# Mutating a minibinder against an iron-containing redox enzyme family protein

The target was an iron-containing redox enzyme family protein from an Actinomycetes bacterium.

Target sequence: MDTTTLIETNRLLDHPFYRRWEEGKLEEGELSSYAAQYRYFEAQLPEFLTALSALVVDRDAQALVDANLADEVDGPETHLALFDRFARAVDAPDEALSPAMATLVNTYKEAIANKDSSFALGVLAGYEVQAAEVAATKGEGLAAHYGVTGEGLSFWNLHAEVEQDHAAWTLSASASCDTEQFIKGARASSSAWWGFLDEREALHAA

Starting binder sequence: SDARRAFIQKWIDKLEDQIQKLIAKKEENDEAADDDGGDDDDEDADEENEDLDFMIQLLLMALERLRKKLEQ

Co-folded model of the target and the binder:
């Protein structure tokens, strides 16, 4: 069985926006606006992980969520602080929350409000399983094509290394989940991330 | 360390066990579909098997990553 075929729906690296990123074809304003919008997701992630930890009853799974949260906020610099170095490097403006990023953030918020830990773990997993490859290719593209160096790459370089652990931890925690609810969550978040990239691509076309 | 390796191995074992359970569920669904009930029954089994394939694929990715961690 070819395991890569099973994820092909909403595989973010296949999206035209990310392909243009890798090819050096993004316009200056596209990176700036992407950073401004992505920051909304990054800023809410610690609150999501905190609330998710409170929902998870299985202590082993809870410990894995807590380890993920600790990586986000307990290091010498928070992941949001690292992201802000990237955002400054690409001159990210203050932007209002876009419709697609609002949908993405609300997917995470509603997963917590639903109080089903299997669904919420799925929502986390839908992006986390892809995040390391996204980070690696985005960091490489920034360095190769868009003049981002040094501290501006730190967020992406760190996530290329540590997000493999986060994905493994999140998926390991799913072993105790209701499979149907976990899958619904994973599809919800992966679809919302695809929709965010659709929005970025549509703005390019306009 | 030995503790880190034992922790990783614990989760590898859990993932392997879960994968086998999902494969067994797919085989059960395939046997039920061979009796060829109504169209609605076929659609439900196909949708569940797609979900089971998706879940198995996610767990195989996690398993691969954990196995690589043991090699480091």
């Amino acid at each position: 069985m070819d395991t890569t075929t099973l994820i092909e729906t909403n595989r973010l690296l296949d999206h035209p926006f990310y392909r243009r990123w890798e090819e050096g074809k993004l316009e200056e304003g596209e990176l700036s606006s992407y950073a401004a919008q992505y920051r909304y997701f990054e800023a809410q992630l610690p609150e999501f992980l905190t609330a998710l930890s409170a929902l998870v009853v299985d202590r082993d799974a809870q410990a894995l969520v807590d380890a993920n949260l600790a990586d986000e906020v307990d290091g010498p610099e928070t992941h949001l602080a690292l992201f802000d170095r990237f955002a400054r490097a690409v001159d990210a403006p203050d932007e209002a929350l876009s419709p697609a990023m609002a949908t993405l953030v609300n997917t995470y918020k509603e997963a917590i409000a639903n109080k089903d830990s299997s669904f919420a773990l799925g929502v986390l997993a839908g992006y986390e399983v892809q995040a390391a490859e996204v980070a690696a290719t985005k960091g490489e593209g920034l360095a190769a094509h868009y003049g981002v160096t040094g501290e501006g790459l730190s967020f992406w370089n760190l996530h290329a290394e540590v997000e493999q652990d986060h994905a493994a931890w999140t998926l390991s925690a799913s072993a105790s989940c209701d499979t149907e609810q976990f899958i619904k969550g994973a599809r919800a978040s992966s679809s919302a991330w695809w929709g965010f990239l659709d929005e970025r691509e549509a703005l390019h076309a306009a | 360390s030995d503790a880190r390796r034992a922790f990783i191995q614990k989760w590898i074992d859990k993932l392997e066990d879960q994968i086998q359970k999902l494969i067994a569920k797919k085989e059960e669904n395939d046997e039920a579909a061979d009796d060829d009930g109504g169209d609605d029954d076929d659609e439900d089994a196909d949708e569940e098997n797609e979900d089971l394939d998706f879940m198995i694929q996610l767990l195989l990715m996690a398993l691969e990553r954990l196995r690589k961690k043991l090699e480091q």

All structures and outcomes here were computed, and none was measured at the bench.

## The end of the second helix and its neighbours

The first mutant, L59G+A62S+R65D+L66Y, was flagged as down in predicted affinity. All four mutations lay in the binder's second helix. Neither this mutant nor the starting sequence could be placed reliably on the target, so contacts could not explain the loss.

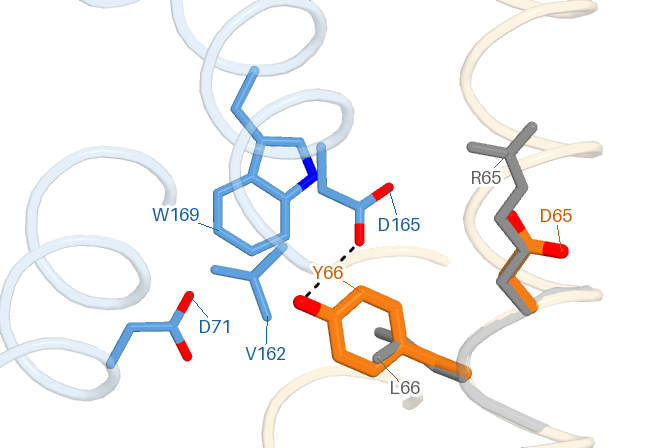
L66Y and R65D near target D71, V162, D165 and W169, with the old binder overlaid on the new pose, old side chains gray, new ones orange and target residues blue. In every panel, a dashed line is a polar contact in that particular model; a bond that most other predictions lack is treated as absent in the text.

With A62G alone, predicted binding went down. Again there was no trustworthy pose. Glycine may have destabilized the helix, but that is only an inference from general chemistry. The starting design remained the parent sequence.

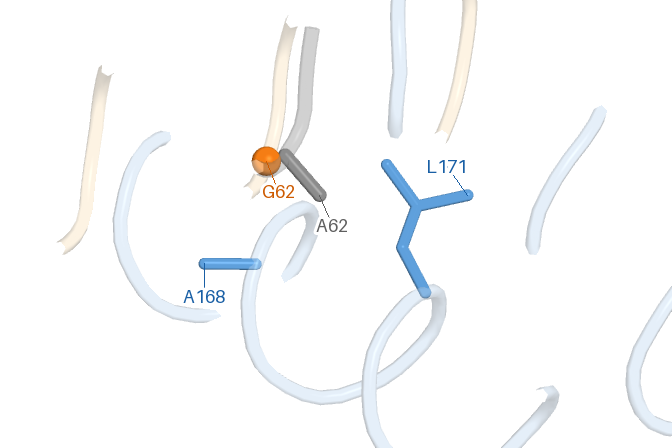
A62G beside target A168 and L171.

Predicted binding after Q18K+L22M+F54Y+M61P was better than that of the parent sequence, and a defined pose emerged. On the binder's first helix, K18 hydrogen-bonded to target T179 and the backbone of S174 and C177, while M22 only grazed T179. On the second, Y54 rested against target I183, and P61 made no lasting contact. No single mutation could be credited, and all four were carried forward.

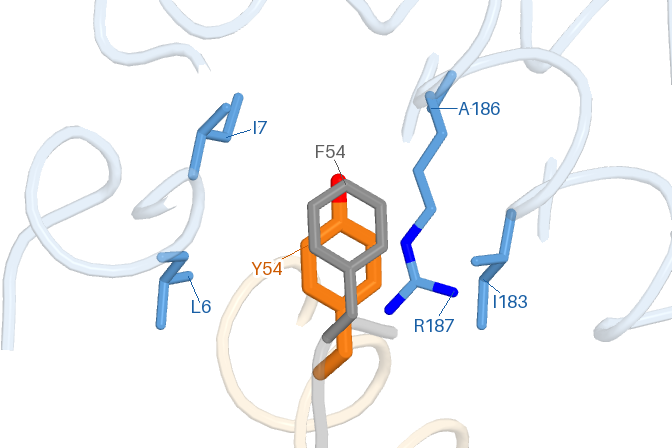
F54Y among target L6, I7, I183, A186 and R187.

The R65Y mutant was predicted to bind more strongly. The arginine had formed salt bridges with target E161 and D165 and a hydrogen bond with Q164. Tyrosine gave those up, but lay across target Q164, D165 and A168 and hydrogen-bonded to D165. A ring with a polar tip apparently suited this helical surface better than a flexible cation, and Y65 joined the parent sequence.

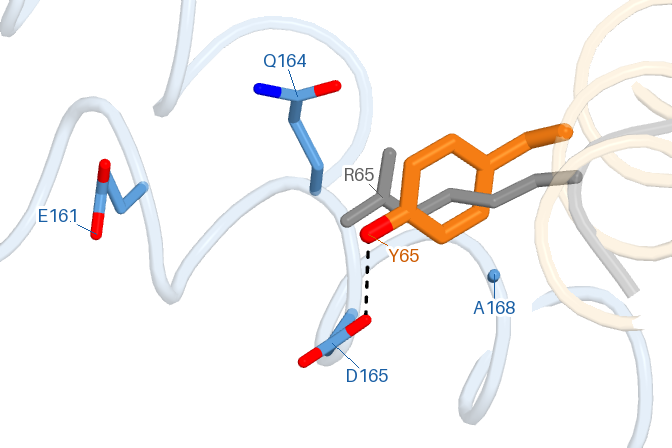
R65Y against target E161, Q164, D165 and A168.

## The patch around target L171 and S172

Once L58W was introduced, the design became a weaker binder in the prediction. Leucine, midway along the binding face of the second helix, had touched target V129 and L171. Tryptophan kept both, reached target L6, I7, A125, F182 and A186, and hydrogen-bonded to the L6 backbone. The extra contacts did not pay, perhaps because the indole was too bulky to let the helix seat well. Leucine stayed.

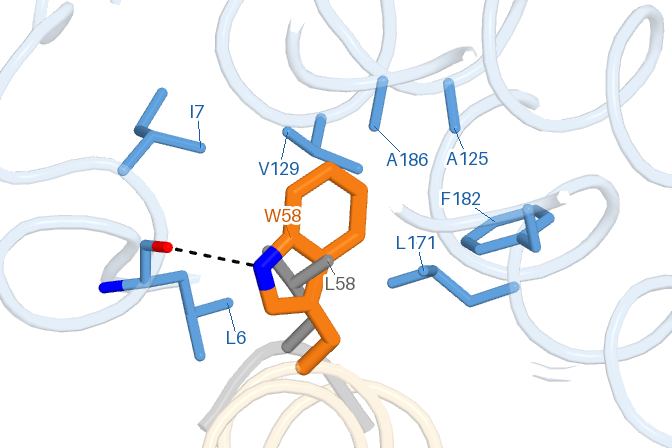
L58W among target L6, I7, A125, V129, L171, F182 and A186.

For L15E, the affinity prediction came back sharply down. This first-helix leucine had leaned on target S172, and with glutamate the complex lost its reliable pose. The likely cost was burying a charge where a nonpolar side chain had sat, so L15 was retained.

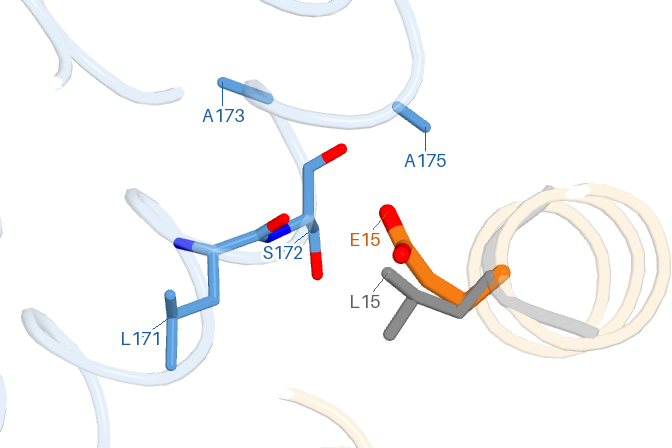
L15E overlaid on the parent pose, near target L171, S172, A173 and A175.

## The surface from target S174 to R187

What happened with D51T was that predicted binding fell. The aspartate, on the second helix, had touched target I183 and formed a salt bridge with R187. Threonine contacted target E180 instead, and binder L66 lost touch with target A168. Losing the charge pair was the simplest explanation, and D51 stayed.

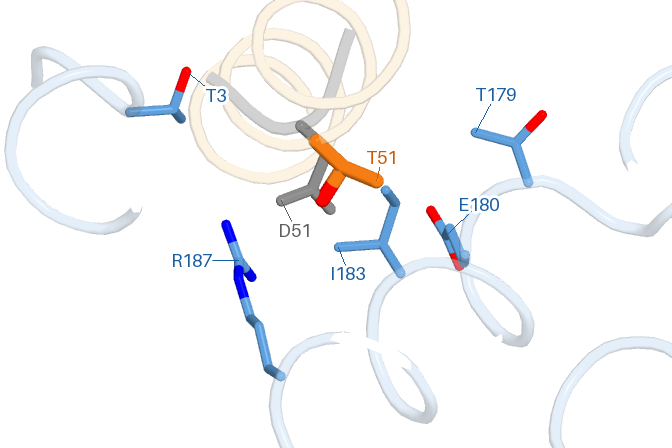
D51T with target T3, T179, E180, I183 and R187.

Modelled binding after K18L+D51T+Y54F+A62L was far worse than that of the parent sequence, and no dependable pose remained. The mutations removed the groups behind K18's hydrogen bonds and D51's salt bridge, stripped the hydroxyl from Y54, and enlarged an alanine that sat against target L171. D51T had already hurt alone, but the shares of the others could not be separated. None was kept.

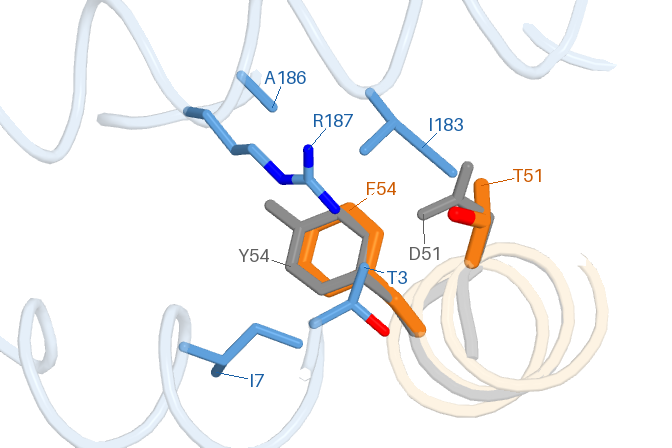
Y54F and D51T overlaid on the parent pose, near target T3, I7, I183, A186 and R187.

The M55H mutant was expected to bind far more strongly. Methionine had nestled against target T179, F182 and I183. Histidine preserved that packing and added hydrogen bonds to target S174 and T179, which suggested a site with a greasy wall and hydroxyls that a polar ring could satisfy. Elsewhere, binder L52 met target T179 and binder Q57 bonded to the backbone of target T5, while binder K18 let go of target S174. H55 entered the parent sequence.

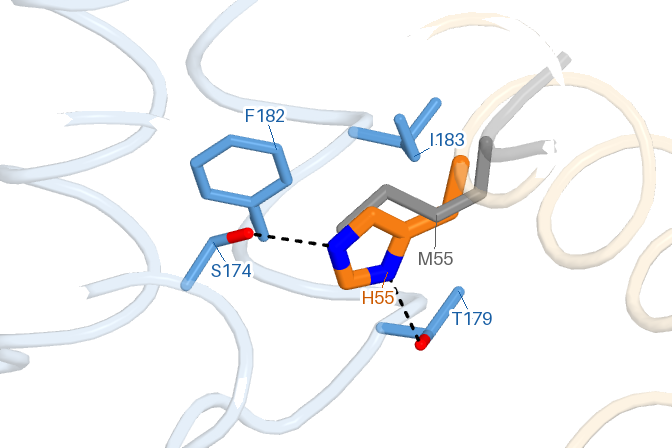
M55H among target S174, T179, F182 and I183.

## Along the target's N-terminal loop

Once P61M restored the original methionine, the design became a tighter predicted binder. Proline had touched only target M1, whereas methionine also reached L6 and V129. Binder Y54 and H55 gained hydrogen bonds to the backbone of target E8 and S174, respectively, although a few other contacts lapsed. Better nonpolar filling and removal of a helix-distorting proline may both have helped. M61 was carried forward.

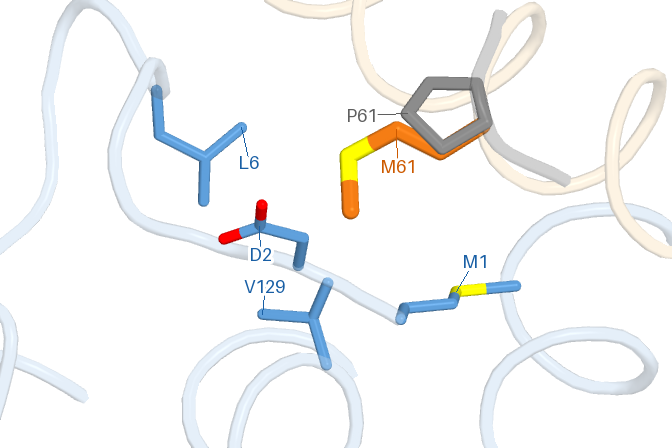
P61M beside target M1, D2, L6 and V129.

L52I+Y54L+H55M+Y65W registered a large drop in predicted affinity. M55 kept the histidine's packing but lost its hydrogen bonds. L54 lost the bond to the backbone of target E8, and binder Q57 came away from the same loop. I52 left target T179, while W65 kept most of the tyrosine's contacts. Given the earlier M55H result, undoing it probably contributed, though this mutant did not isolate it. The parent sequence stood.

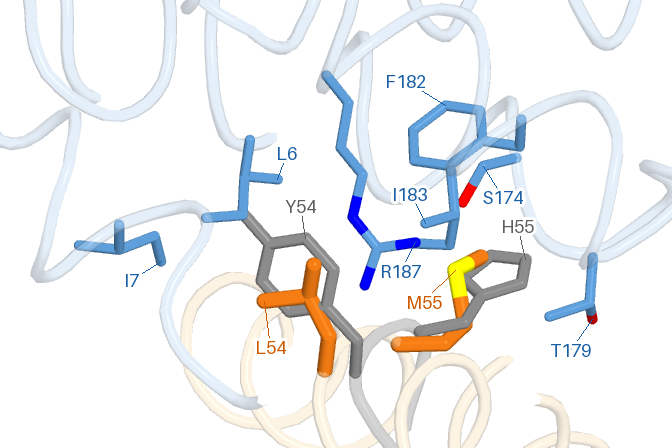
H55M and Y54L with target L6, I7, S174, T179, F182, I183 and R187.

## The rim and centre of the binding face

With K10F, predicted binding stayed put. On the first helix, a salt bridge to target D60 became simple packing against that residue, and binder K14 found a salt bridge with target D58, possibly compensating. The mutation was not adopted.

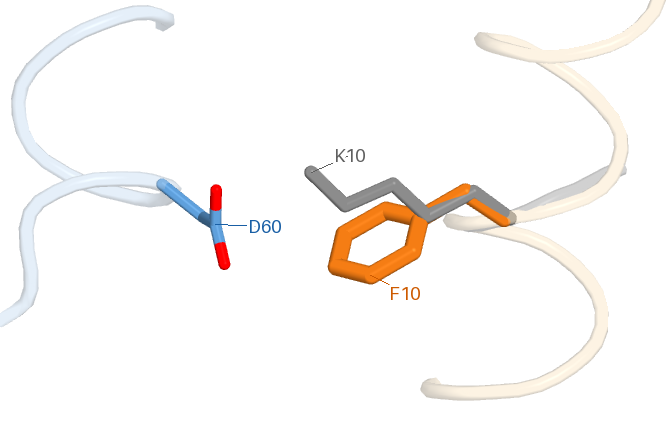
K10F next to target D60.

Computed binding after E48A was on par with that of the parent sequence. Neither side chain at this second-helix position held a persistent contact with the target, which fitted the indifference. E48 remained.

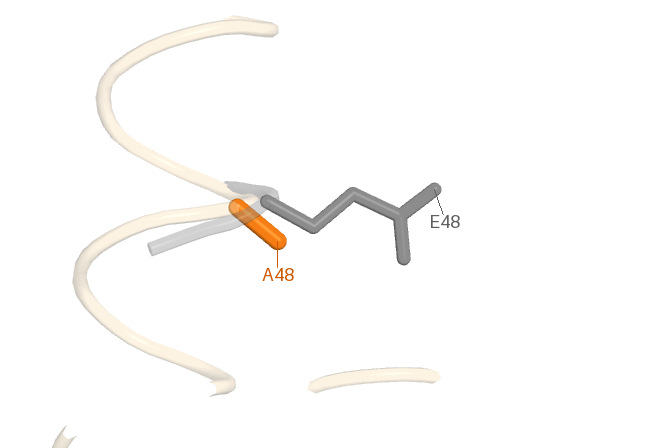
E48A, with no target residue near enough to draw.

The L52I mutant was predicted to bind about as strongly as the parent sequence. Leucine had rested on target T179 and isoleucine merely brushed it, so this contact seemed to matter little. Leucine was kept.

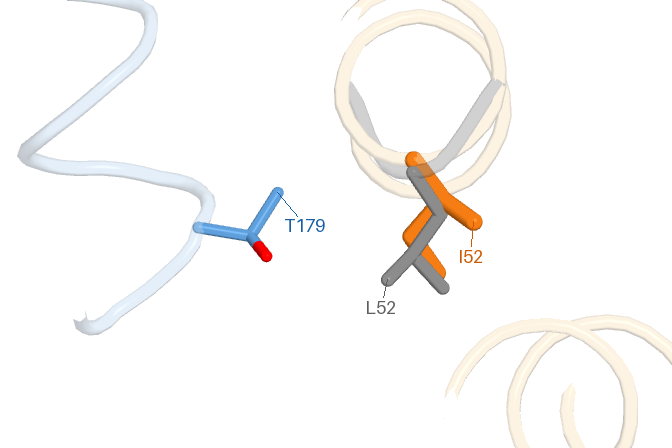
L52I beside target T179.

Once L58K was introduced, the modelled binder became weaker. Leucine had by then settled against target L171 and F182. Lysine kept L171 and gained a salt bridge to target E8 and a hydrogen bond to the I7 backbone, but lost F182. Binder Y54 also parted from target E8, and binder H55 from target I183. Together with L58W, this suggested a preference for a medium-sized nonpolar side chain, and L58 stayed.

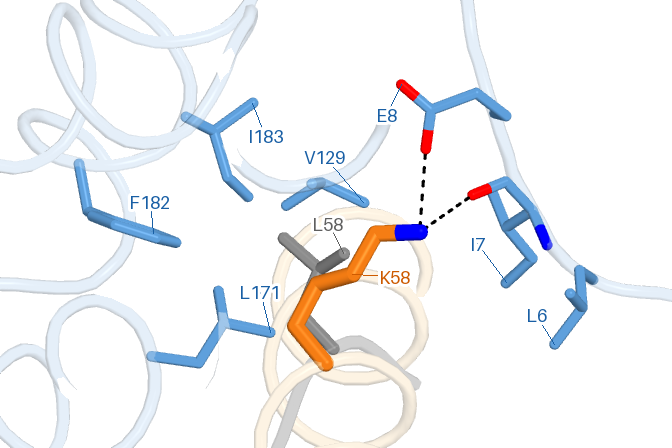
L58K among target L6, I7, E8, V129, L171, F182 and I183.

For L63I, predicted affinity was flat. Neither isomer engaged the target steadily from this second-helix position, and the parent sequence was left unchanged.

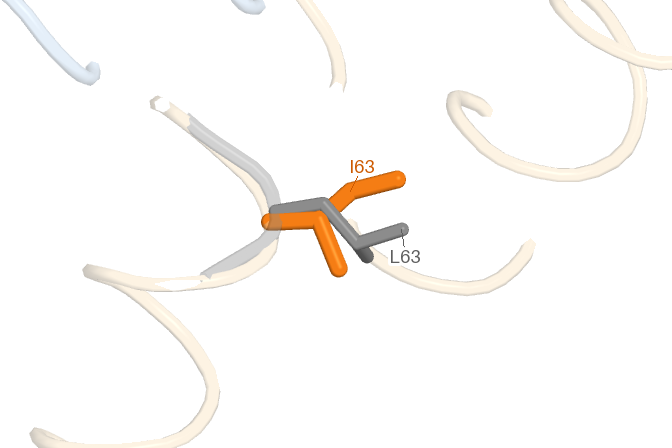
L63I, with no target residue within drawing range.

## The whole interface

The best design carried Q18K+L22M+F54Y+M55H+R65Y. It had a confidently modelled interface and was predicted to bind far better than the start.

Final binder sequence: SDARRAFIQKWIDKLEDKIQKMIAKKEENDEAADDDGGDDDDEDADEENEDLDYHIQLLLMALEYLRKKLEQ

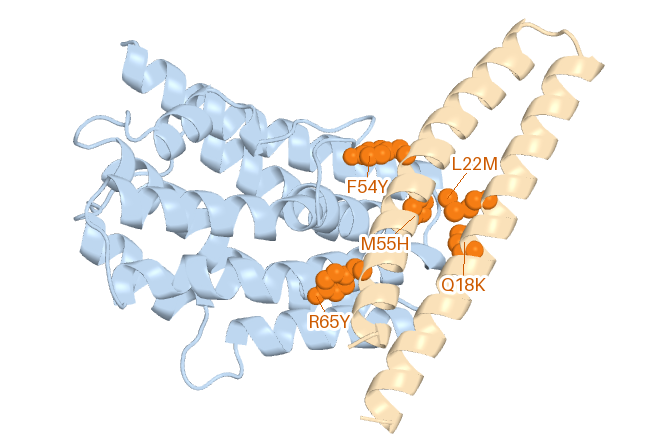
The final complex, with the target pale blue, the binder pale orange and side chains that differ from the start as orange spheres.

The predictions favored a second helix with a nonpolar centre flanked by rings that both pack and hydrogen-bond. The best-supported binder choices were histidine at 55 for target S174 and T179, leucine at 58 for L171 and F182, methionine at 61 for M1, L6 and V129, and tyrosine at 65 for the surface around D165. They also favored aspartate at 51 opposite target R187 and, on the first helix, leucine at 15 against target S172. Binder K18 and Y54 bonded to the target's backbone, but neither was tested alone.

The changes to avoid were a negative charge at 15, lysine or a bulky ring at 58, proline at 61, loss of the acid at 51 and, on weaker evidence, glycine at 62. Positions 10, 48, 52 and 63 tolerated the substitutions tried. Throughout, matching a site's size and polarity appeared to count for more than simply adding contacts.